Biochemist: The target is an isochorismatase family protein from Pseudonocardia: MSPAPVQALLVVDVQAATAADEELTAVRRLLGAARRTGALVVHLRHDGPAGAPDEVGTPGWRLHLPVGGGEPVLGRAGDDGFAGTDLGALLDARGVRRTAVCGISPAATIRAALDRGLDVVVADDAHAVPGAEVADATEVVFTRTGV

The starting antibody Fv, with heavy (HC) and light (LC) chains each numbered sequentially: VH: EVQLQQSGAELVKPGASVKLSCTASGFTVRFYYIHWVKQRPEQGLEWIGRILPEEDDTKYDPKFQGKATITADTSSNTAYLQLSSLTSEDTAVYYCARFSLRIYWGQGTTLTVSS VL: DIVLTQSQKFMSTSVGDRVSVTCKASQNVYLHLAWYQQKPGQSPKALIYSASIRASGVPDRFTGSGSGTDFTLTISNVQSEDLAEYFCQQYDSTPYTFGGGTKLEIK

The predicted pose of the binder on its target:
């Protein structure tokens, strides 16, 4: 039985201060696959405080990869991409039950997604946590997110 | 489990060329940057370059332009480092590595260039 | 090229001590800094990436801190097996570069 297709991609904190080429090969592959199918892509941005390398409004804070049309960008101050953002409501409104999560240090967001009852796929064993499925980025299959 | 297995030690004469290999298991080399690093006791670690085989995207430290050629064979899941016009300065241990969020190093290949 | 300077080439300490290895970059590398441990005859082993994130299997006594140009690897409660050379490495921009290393001796 093939696993169900992934309905969304959460791209966590891929910003000038945090991302380097080495960390982005899986991210770029997942973005391409999600965009080709029309799956929801959500960009999460960490809003760093004064003095942090990702301080809001500085070069380090800016998203490192291009944002496509219709792809929300959600900023927050903490580690968890759901806390204090519209992410939960956005996924619920689109009927998302199964999501891929990628990017830089996504562990808190993965755990929060699992705690909300989502199926979570990660494309890097560095992001494995109990309850998340690990897959090679080339094996993740996306589907168009709810009408 | 991820491993990078490098070819065995080489003893070569000045002026020759050598091709060192690095075979991956536990992942496909096609989709990851594979790096090469030179180490000598007095000079420390020196990054030679990298390849992303899917895009045939190769970059070198300018110091190794013309000295080093990095290639990959995706069918054998192997990356290569070719060194040309060898001199005593090329005597070193050479490592291949994957520098993604999970960092893996090969065991190293000792190259000795001796008359 | 981004130059990484480890000002202390050698350090001597005792089991149970706390030591700090420093690395200064010639320009802003944000958080794109890794720390490696290398024991004689072995490949480098990753300790820290993204300036402060421990690699898998690395004990909690190893901590990384800093951003931008000034970085520190701190080893608390030093153990005899920590006898090694420690390198920083930047991966912000090519060519990637390494620090000159700090050799830690355990008394």
């Amino acid at each position: 039985m093939s696993p169900a297709p992934v309905q969304a991609l959460l791209v966590v904190d891929v910003q000038a201060a945090t991302a380097a080429d080495e960390e982005l090969t899986a991210v770029r592959r997942l973005l391409g696959a999600a965009r080709r199918t029309g799956a929801l892509v959500v960009h999460l941005r960490h809003d760093g405080p004064a003095g942090a390398p990702d301080e809001v409004g500085t070069p380090g804070w800016r998203l490192h990869l291009p944002v496509g049309g219709g792809e929300p960008v959600l900023g927050r101050a903490g580690d968890d991409g759901f806390a204090g953002t519209d992410l939960g409501a956005l996924l619920d409104a689109r009927g998302v039950r199964r999501t891929a999560v990628c990017g830089i240090s996504p562990a808190a967001t993965i755990r929060a997604a699992l705690d909300r009852g989502l199926d979570v796929v990660v494309a890097d064993d560095a992001h494995a946590v109990p309850g998340a499925e690990v897959a090679d980025a080339t094996e993740v299959v996306f589907t168009r997110t709810g009408v | 489990e991820v491993q990078l297995q490098q070819s065995g030690a080489e003893l070569v004469k000045p002026g020759a060329s050598v091709k060192l290999s690095c075979t991956a298991s536990g992942f496909t080399v096609r989709f990851y940057y594979i790096h090469w690093v030179k180490q000598r006791p007095e000079q420390g670690l020196e990054w030679i370059g990298r390849i992303l085989p899917e895009e045939d995207d190769t970059k070198y430290d300018p110091k190794f332009q013309g000295k080093a050629t990095i290639t990959a064979d995706t069918s054998s899941n192997t990356a290569y480092l070719q060194l040309s016009s060898l001199t005593s300065e090329d005597t070193a241990v050479y490592y291949c590595a994957r520098f993604s969020l999970r960092i893996y190093w090969g065991q190293g290949t000792t190259l000795t260039v001796s008359s | 090229d981004i130059v990484l300077t480890q000002s202390q080439k050698f350090m001597s300490t005792s089991v149970g001590d706390r030591v700090s290895v420093t690395c200064k970059a010639s320009q802003n590398v944000y958080l794109h800094l890794a720390w490696y441990q290398q024991k004689p005859g072995q490949s480098p082993k990753a300790l820290i990436y993204s300036a402060s994130i421990r690699a898998s299997g690395v004990p909690d006594r190893f901590t990384g801190s800093g951003s931008g140009t000034d970085f520190t690897l701190t080893i608390s409660n030093v153990q005899s097996e920590d006898l090694a050379e420690y390198f920083c490495q930047q991966y912000d921009s090519t060519p990637y570069t390494f620090g000159g290393g700090t050799k830690l001796e355990i008394k």

Structural biologist: All structures and binding outcomes here are computed predictions, not measurements.

Biochemist: Are arginine in place of HC Phe99 and histidine in place of LC Tyr91 expected to increase affinity?

Structural biologist: Yes, an increase is expected, and this variant becomes the template. Both sit in third CDR loops. Arg99 lies against target Glu22 as phenylalanine did, while His91 trades contact with target Ala20 for a hydrogen bond to Glu23. Polar groups plausibly suit this acidic patch, though neither replacement can be credited alone.

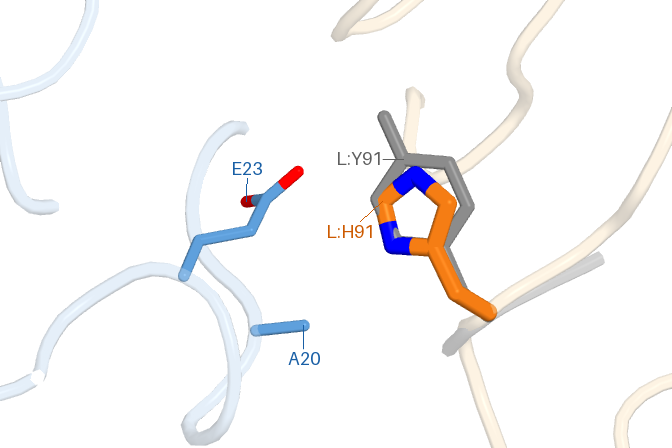
Histidine (orange) in place of LC Tyr91 (gray), with target Ala20 and Glu23 (blue). Throughout, dashed lines are the polar contacts of just the one model drawn; a bond that most other predictions lack is treated as absent in the text.

Biochemist: Would you expect threonine in place of HC Leu101 to destabilise the complex?

Structural biologist: Yes, it is likely destabilised. This CDR-H3 leucine rests against target Glu23, Ile104, Asp124 and His127. Threonine hydrogen-bonds to Asp124 but loses Glu23 and Ile104, so nonpolar reach may matter more.

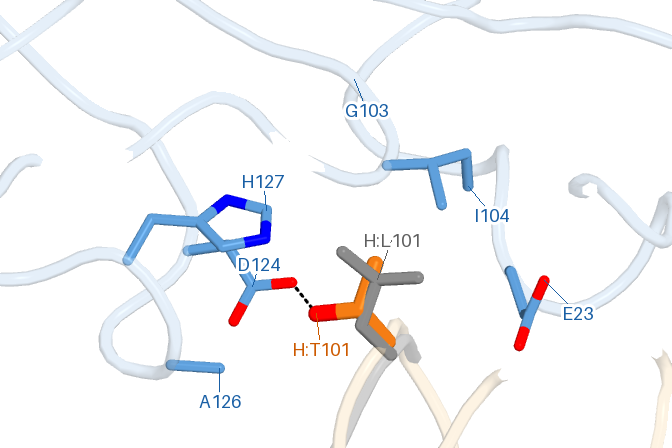
Threonine in place of HC Leu101, near target Glu23, Ile104, Asp124 and His127.

Biochemist: Isoleucine in place of HC Arg102, with valine in place of LC His32, would impair recognition. True?

Structural biologist: Not true; predicted recognition stays about steady, and we keep the template. Isoleucine settles against target Ala126, which arginine only grazed, while valine loses histidine's CDR-L1 hydrogen bonds to the backbone of target Ala16 and Ala19. Gain and loss may cancel.

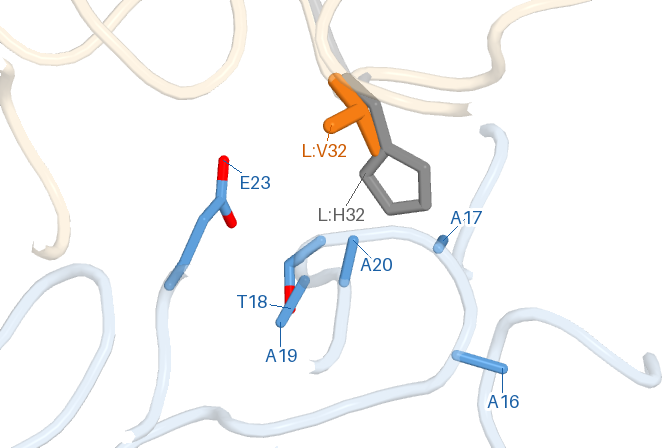
Valine in place of LC His32, beside target Ala16 through Ala20 and Glu23.

Biochemist: Is tyrosine in place of HC Leu101 expected to increase affinity?

Structural biologist: No; a large decrease is expected. Tyrosine keeps leucine's partners and adds a hydrogen bond to the backbone of target Gly103, but LC His91 no longer nestles against target Glu23. The ring may crowd the site, though the contacts hardly explain so large a drop.

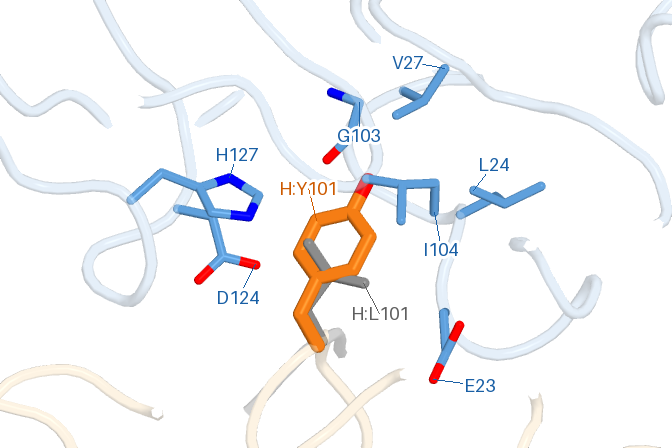
Tyrosine in place of HC Leu101, near target Glu23, Gly103 and Ile104.

Biochemist: Would valine in place of HC Leu101 destabilise the complex?

Structural biologist: Yes, it is likely destabilised. Of leucine's target contacts, only His127 remains. Valine is nonpolar but, like threonine, apparently too short.

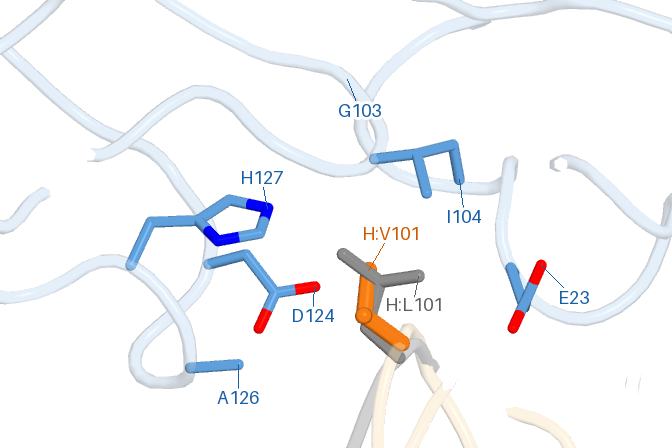
Valine in place of HC Leu101, near target Ile104, Asp124 and His127.

Biochemist: Lysine in place of HC Leu101, with isoleucine in place of LC Tyr30, would impair recognition. True?

Structural biologist: True, predicted recognition is severely impaired, with no reliable binding arrangement. Leucine's nonpolar contacts and tyrosine's CDR-L1 contact with target Ala17 are both at stake, so I cannot divide the blame.

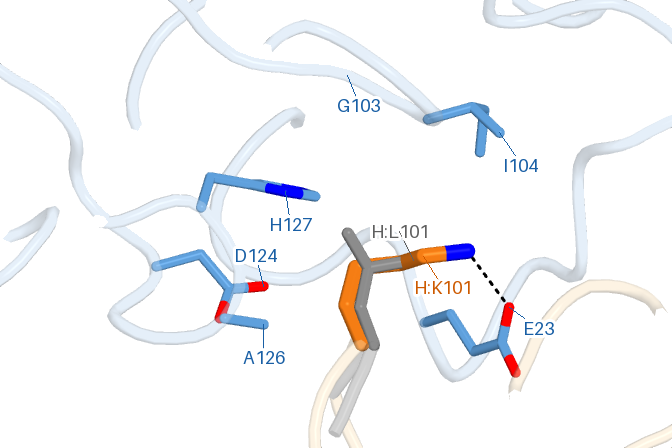
Lysine in place of HC Leu101, with target Glu23, Ile104, Asp124 and His127.

Biochemist: Is leucine in place of LC Tyr96 expected to increase affinity?

Structural biologist: No; a large decrease is expected, and the binder's placement becomes uncertain. This CDR-L3 tyrosine leans on target Glu22 and hydrogen-bonds to it. Leucine has neither the ring nor the hydroxyl that presumably hold that glutamate.

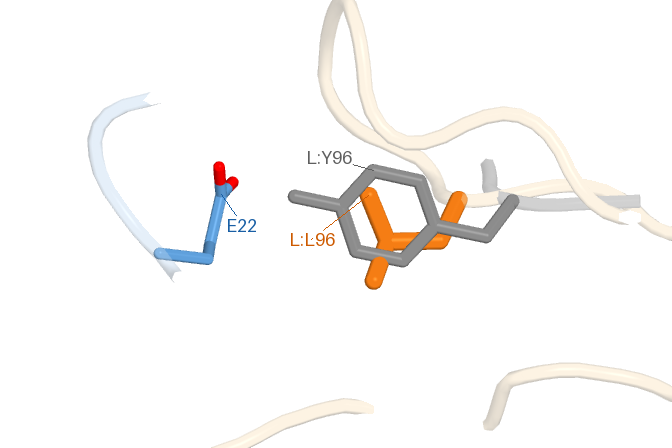
Leucine in place of LC Tyr96, with target Glu22.

Biochemist: Would you expect glycine in place of LC Tyr49 to destabilise the complex?

Structural biologist: No, it is likely stabilised, and this becomes the template. The framework tyrosine lay against target Ala126, whereas glycine makes no lasting contact. However, HC Leu101 gains a backbone-to-backbone hydrogen bond with target Glu23. Removing the ring may let CDR-H3 settle more snugly.

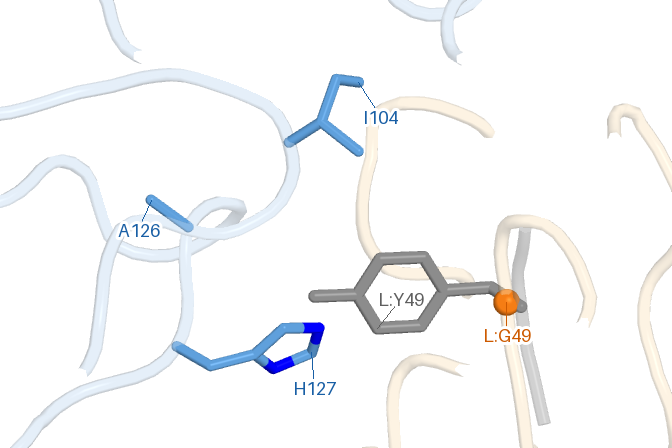
Glycine in place of LC Tyr49, near target Ile104, Ala126 and His127.

Biochemist: Isoleucine in place of LC Ser50, with aspartate in place of LC Ile53, would impair recognition. True?

Structural biologist: True, impairment is predicted. In CDR-L2, Ile50 meets target Ile104 but forfeits serine's hydrogen bond to the Thr18 backbone. Asp53 bonds to target Ser105, which isoleucine only brushed. Meanwhile, HC Ser100 and Leu101 lose their bonds to the target's Glu23 backbone, and HC Tyr32 its bond to target Asp136. These losses seem to outweigh the gains.

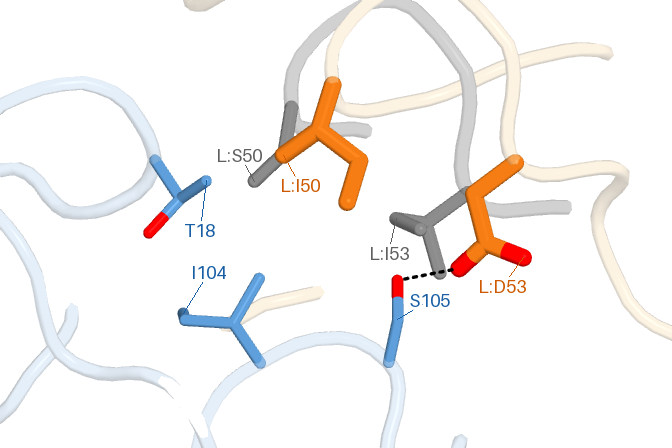
Isoleucine and aspartate in place of LC Ser50 and Ile53, near target Thr18, Ile104 and Ser105.

Biochemist: Is phenylalanine in place of LC Tyr96 expected to increase affinity?

Structural biologist: No; a decrease is expected. The ring still meets target Glu22, but the hydrogen bond goes with the hydroxyl. The penalty is milder than leucine's on the earlier template, suggesting that ring and hydroxyl both contribute.

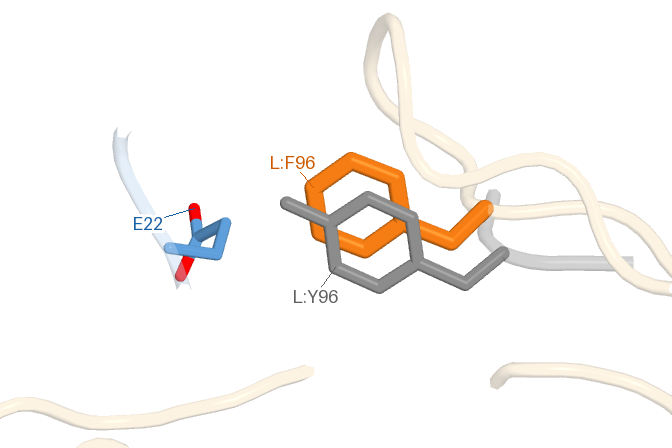
Phenylalanine in place of LC Tyr96, beside target Glu22.

Biochemist: Would lysine in place of HC Tyr33 destabilise the complex?

Structural biologist: Yes, it is likely greatly destabilised, with no dependable docking. This CDR-H1 ring covers Glu22 and Thr25 on a target helix. A flexible positive side chain apparently cannot replace that broad surface, even beside a glutamate.

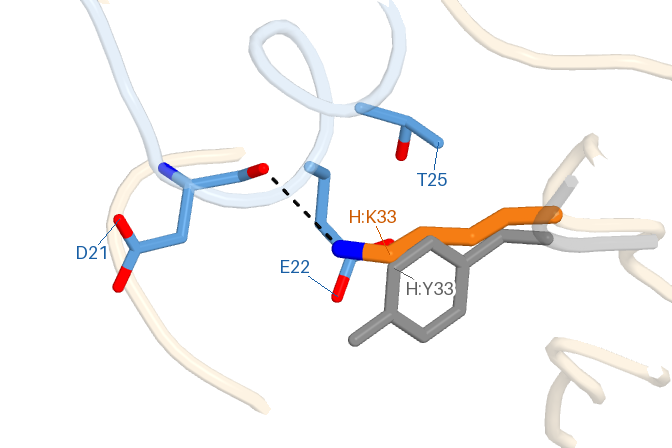
Lysine in place of HC Tyr33, with target Asp21, Glu22 and Thr25.

Biochemist: Tryptophan in place of HC Phe31, with asparagine in place of HC Tyr104, would impair recognition. True?

Structural biologist: True, severe impairment is predicted. In CDR-H1, tryptophan retains phenylalanine's contacts with target Arg29 and Thr138, and neither residue at HC position 104 steadily touches the target. Yet HC Tyr32, Tyr33 and Ser100 lose hold of target Asp136, Thr25 and Glu23, respectively, although HC His35 gains a bond to target Glu22. Either replacement might shift the loops.

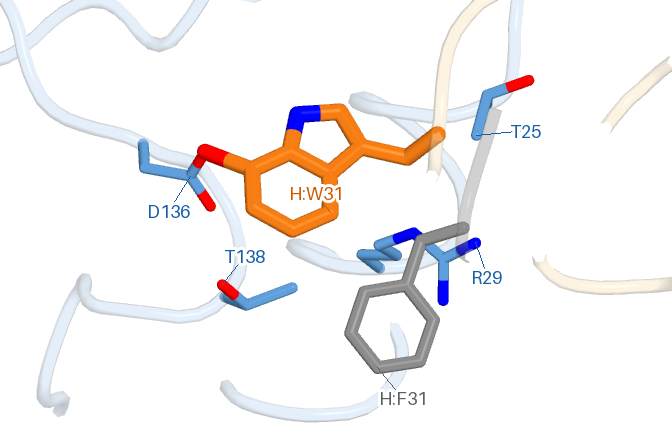
Tryptophan in place of HC Phe31, near target Thr25, Arg29, Asp136 and Thr138.

Biochemist: Are threonine in place of HC Ser100 and aspartate in place of LC Ser56 expected to increase affinity?

Structural biologist: Yes, an increase is expected, and this becomes the template. Threonine gives up serine's bond to the target's Glu23 backbone and touches only lightly, but neighbouring HC Leu101 gains contact with target Leu24 and Ile104, and HC Arg102 with target Asp124. In CDR-L2, Asp56 hydrogen-bonds to target His127 and the Ala128 backbone, which serine merely skimmed. Either replacement, or both, could be responsible.

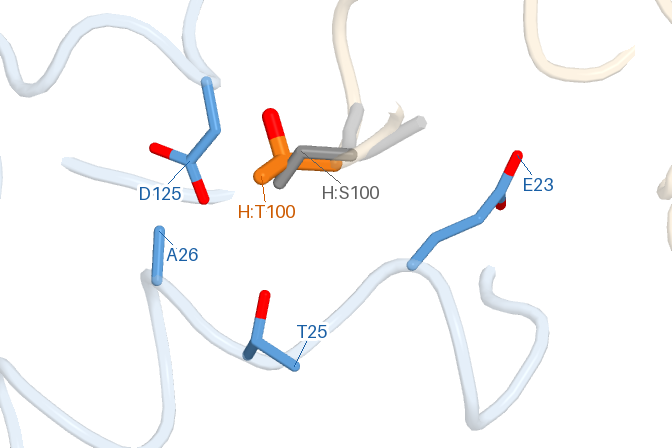
Threonine in place of HC Ser100, near target Glu23, Thr25, Ala26 and Asp125.

Biochemist: Would arginine in place of both HC Thr100 and LC Tyr96 destabilise the complex?

Structural biologist: Yes, it is likely greatly destabilised, and no trustworthy arrangement emerges. Arginine might crowd threonine's spot beside the target helix, and tyrosine's bond to target Glu22 is sacrificed. Charge complementarity alone seems insufficient.

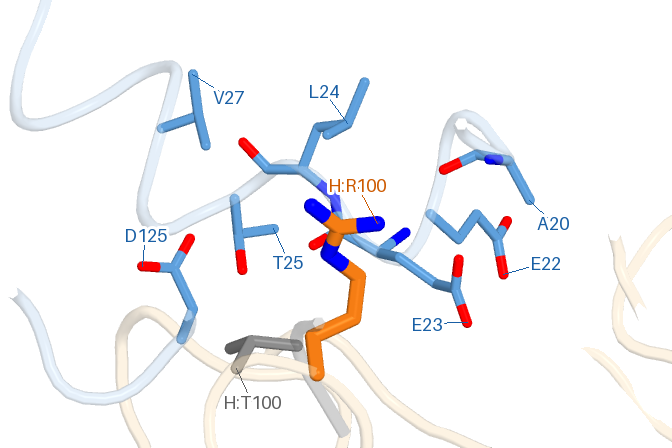
Arginine in place of HC Thr100, overlaid on the template's pose near target Glu22, Glu23, Thr25 and Asp125.

Biochemist: Aspartate in place of HC Phe31, with tyrosine in place of HC Arg98, would impair recognition. True?

Structural biologist: True, severe impairment is predicted. Aspartate forms a salt bridge with target Arg29 but loses phenylalanine's contact with Thr138. In CDR-H3, tyrosine gives up arginine's salt bridge to target Asp124, and HC Leu101 slips off target Leu24. The new ion pair apparently cannot repay these losses.

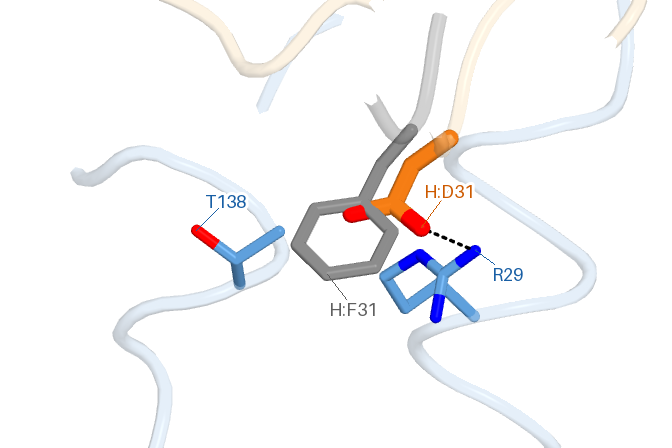
Aspartate in place of HC Phe31, beside target Arg29 and Thr138.

Biochemist: Is tyrosine in place of HC Arg102 expected to increase affinity?

Structural biologist: No; a large decrease is expected, with no convincing placement of the binder. Here arginine lies along target Asp124 and Asp125 and bonds to the Asp124 backbone. Isoleucine was tolerated in an earlier paired variant, so the rigid ring may be the problem as much as the lost charge.

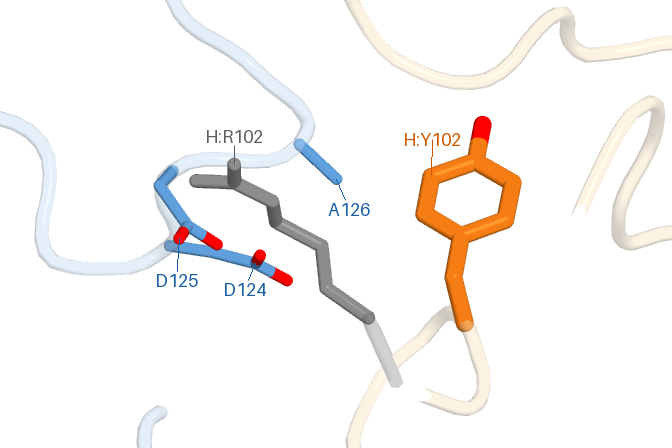
Tyrosine in place of HC Arg102, with target Asp124, Asp125 and Ala126.

Biochemist: Which design is best overall?

Structural biologist: The template carrying HC Arg99 and Thr100 with LC Gly49, Asp56 and His91. It has a confidently modelled interface and is predicted to bind far better than the start: VH: EVQLQQSGAELVKPGASVKLSCTASGFTVRFYYIHWVKQRPEQGLEWIGRILPEEDDTKYDPKFQGKATITADTSSNTAYLQLSSLTSEDTAVYYCARRTLRIYWGQGTTLTVSS VL: DIVLTQSQKFMSTSVGDRVSVTCKASQNVYLHLAWYQQKPGQSPKALIGSASIRADGVPDRFTGSGSGTDFTLTISNVQSEDLAEYFCQQHDSTPYTFGGGTKLEIK

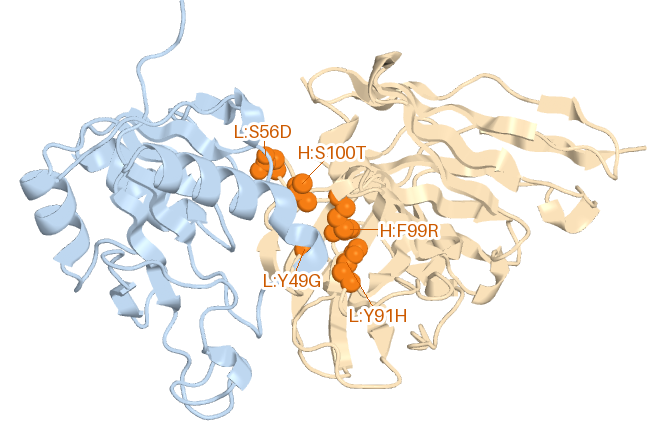
The final complex, with target pale blue, binder pale orange and side chains that differ from the start as orange spheres.

Biochemist: What does this target want from a binder?

Structural biologist: The predictions favor shape-matched partners for its acidic residues. Target Glu22 is held by the rings of LC Tyr96 and HC Tyr33, the Tyr96 hydroxyl and a salt bridge from HC Arg50. Target Glu23 meets HC Arg99, now salt-bridged, and LC His91, while target Asp124 pairs with HC Arg98 and Arg102. HC position 101 favors leucine, which reaches target Leu24 and Ile104. At the edges, the best design has HC Phe31 against target Arg29 and Thr138, and LC Asp56 bonding to target His127 and Ala128, though neither is isolated by a variant. LC position 49 does better as glycine than as tyrosine.

The predictions argue against shortening HC Leu101, putting tyrosine at HC position 101 or 102, and exchanging the tyrosines around target Glu22 for positive charges. A new hydrogen bond or salt bridge often fails to help when the surrounding fit is lost.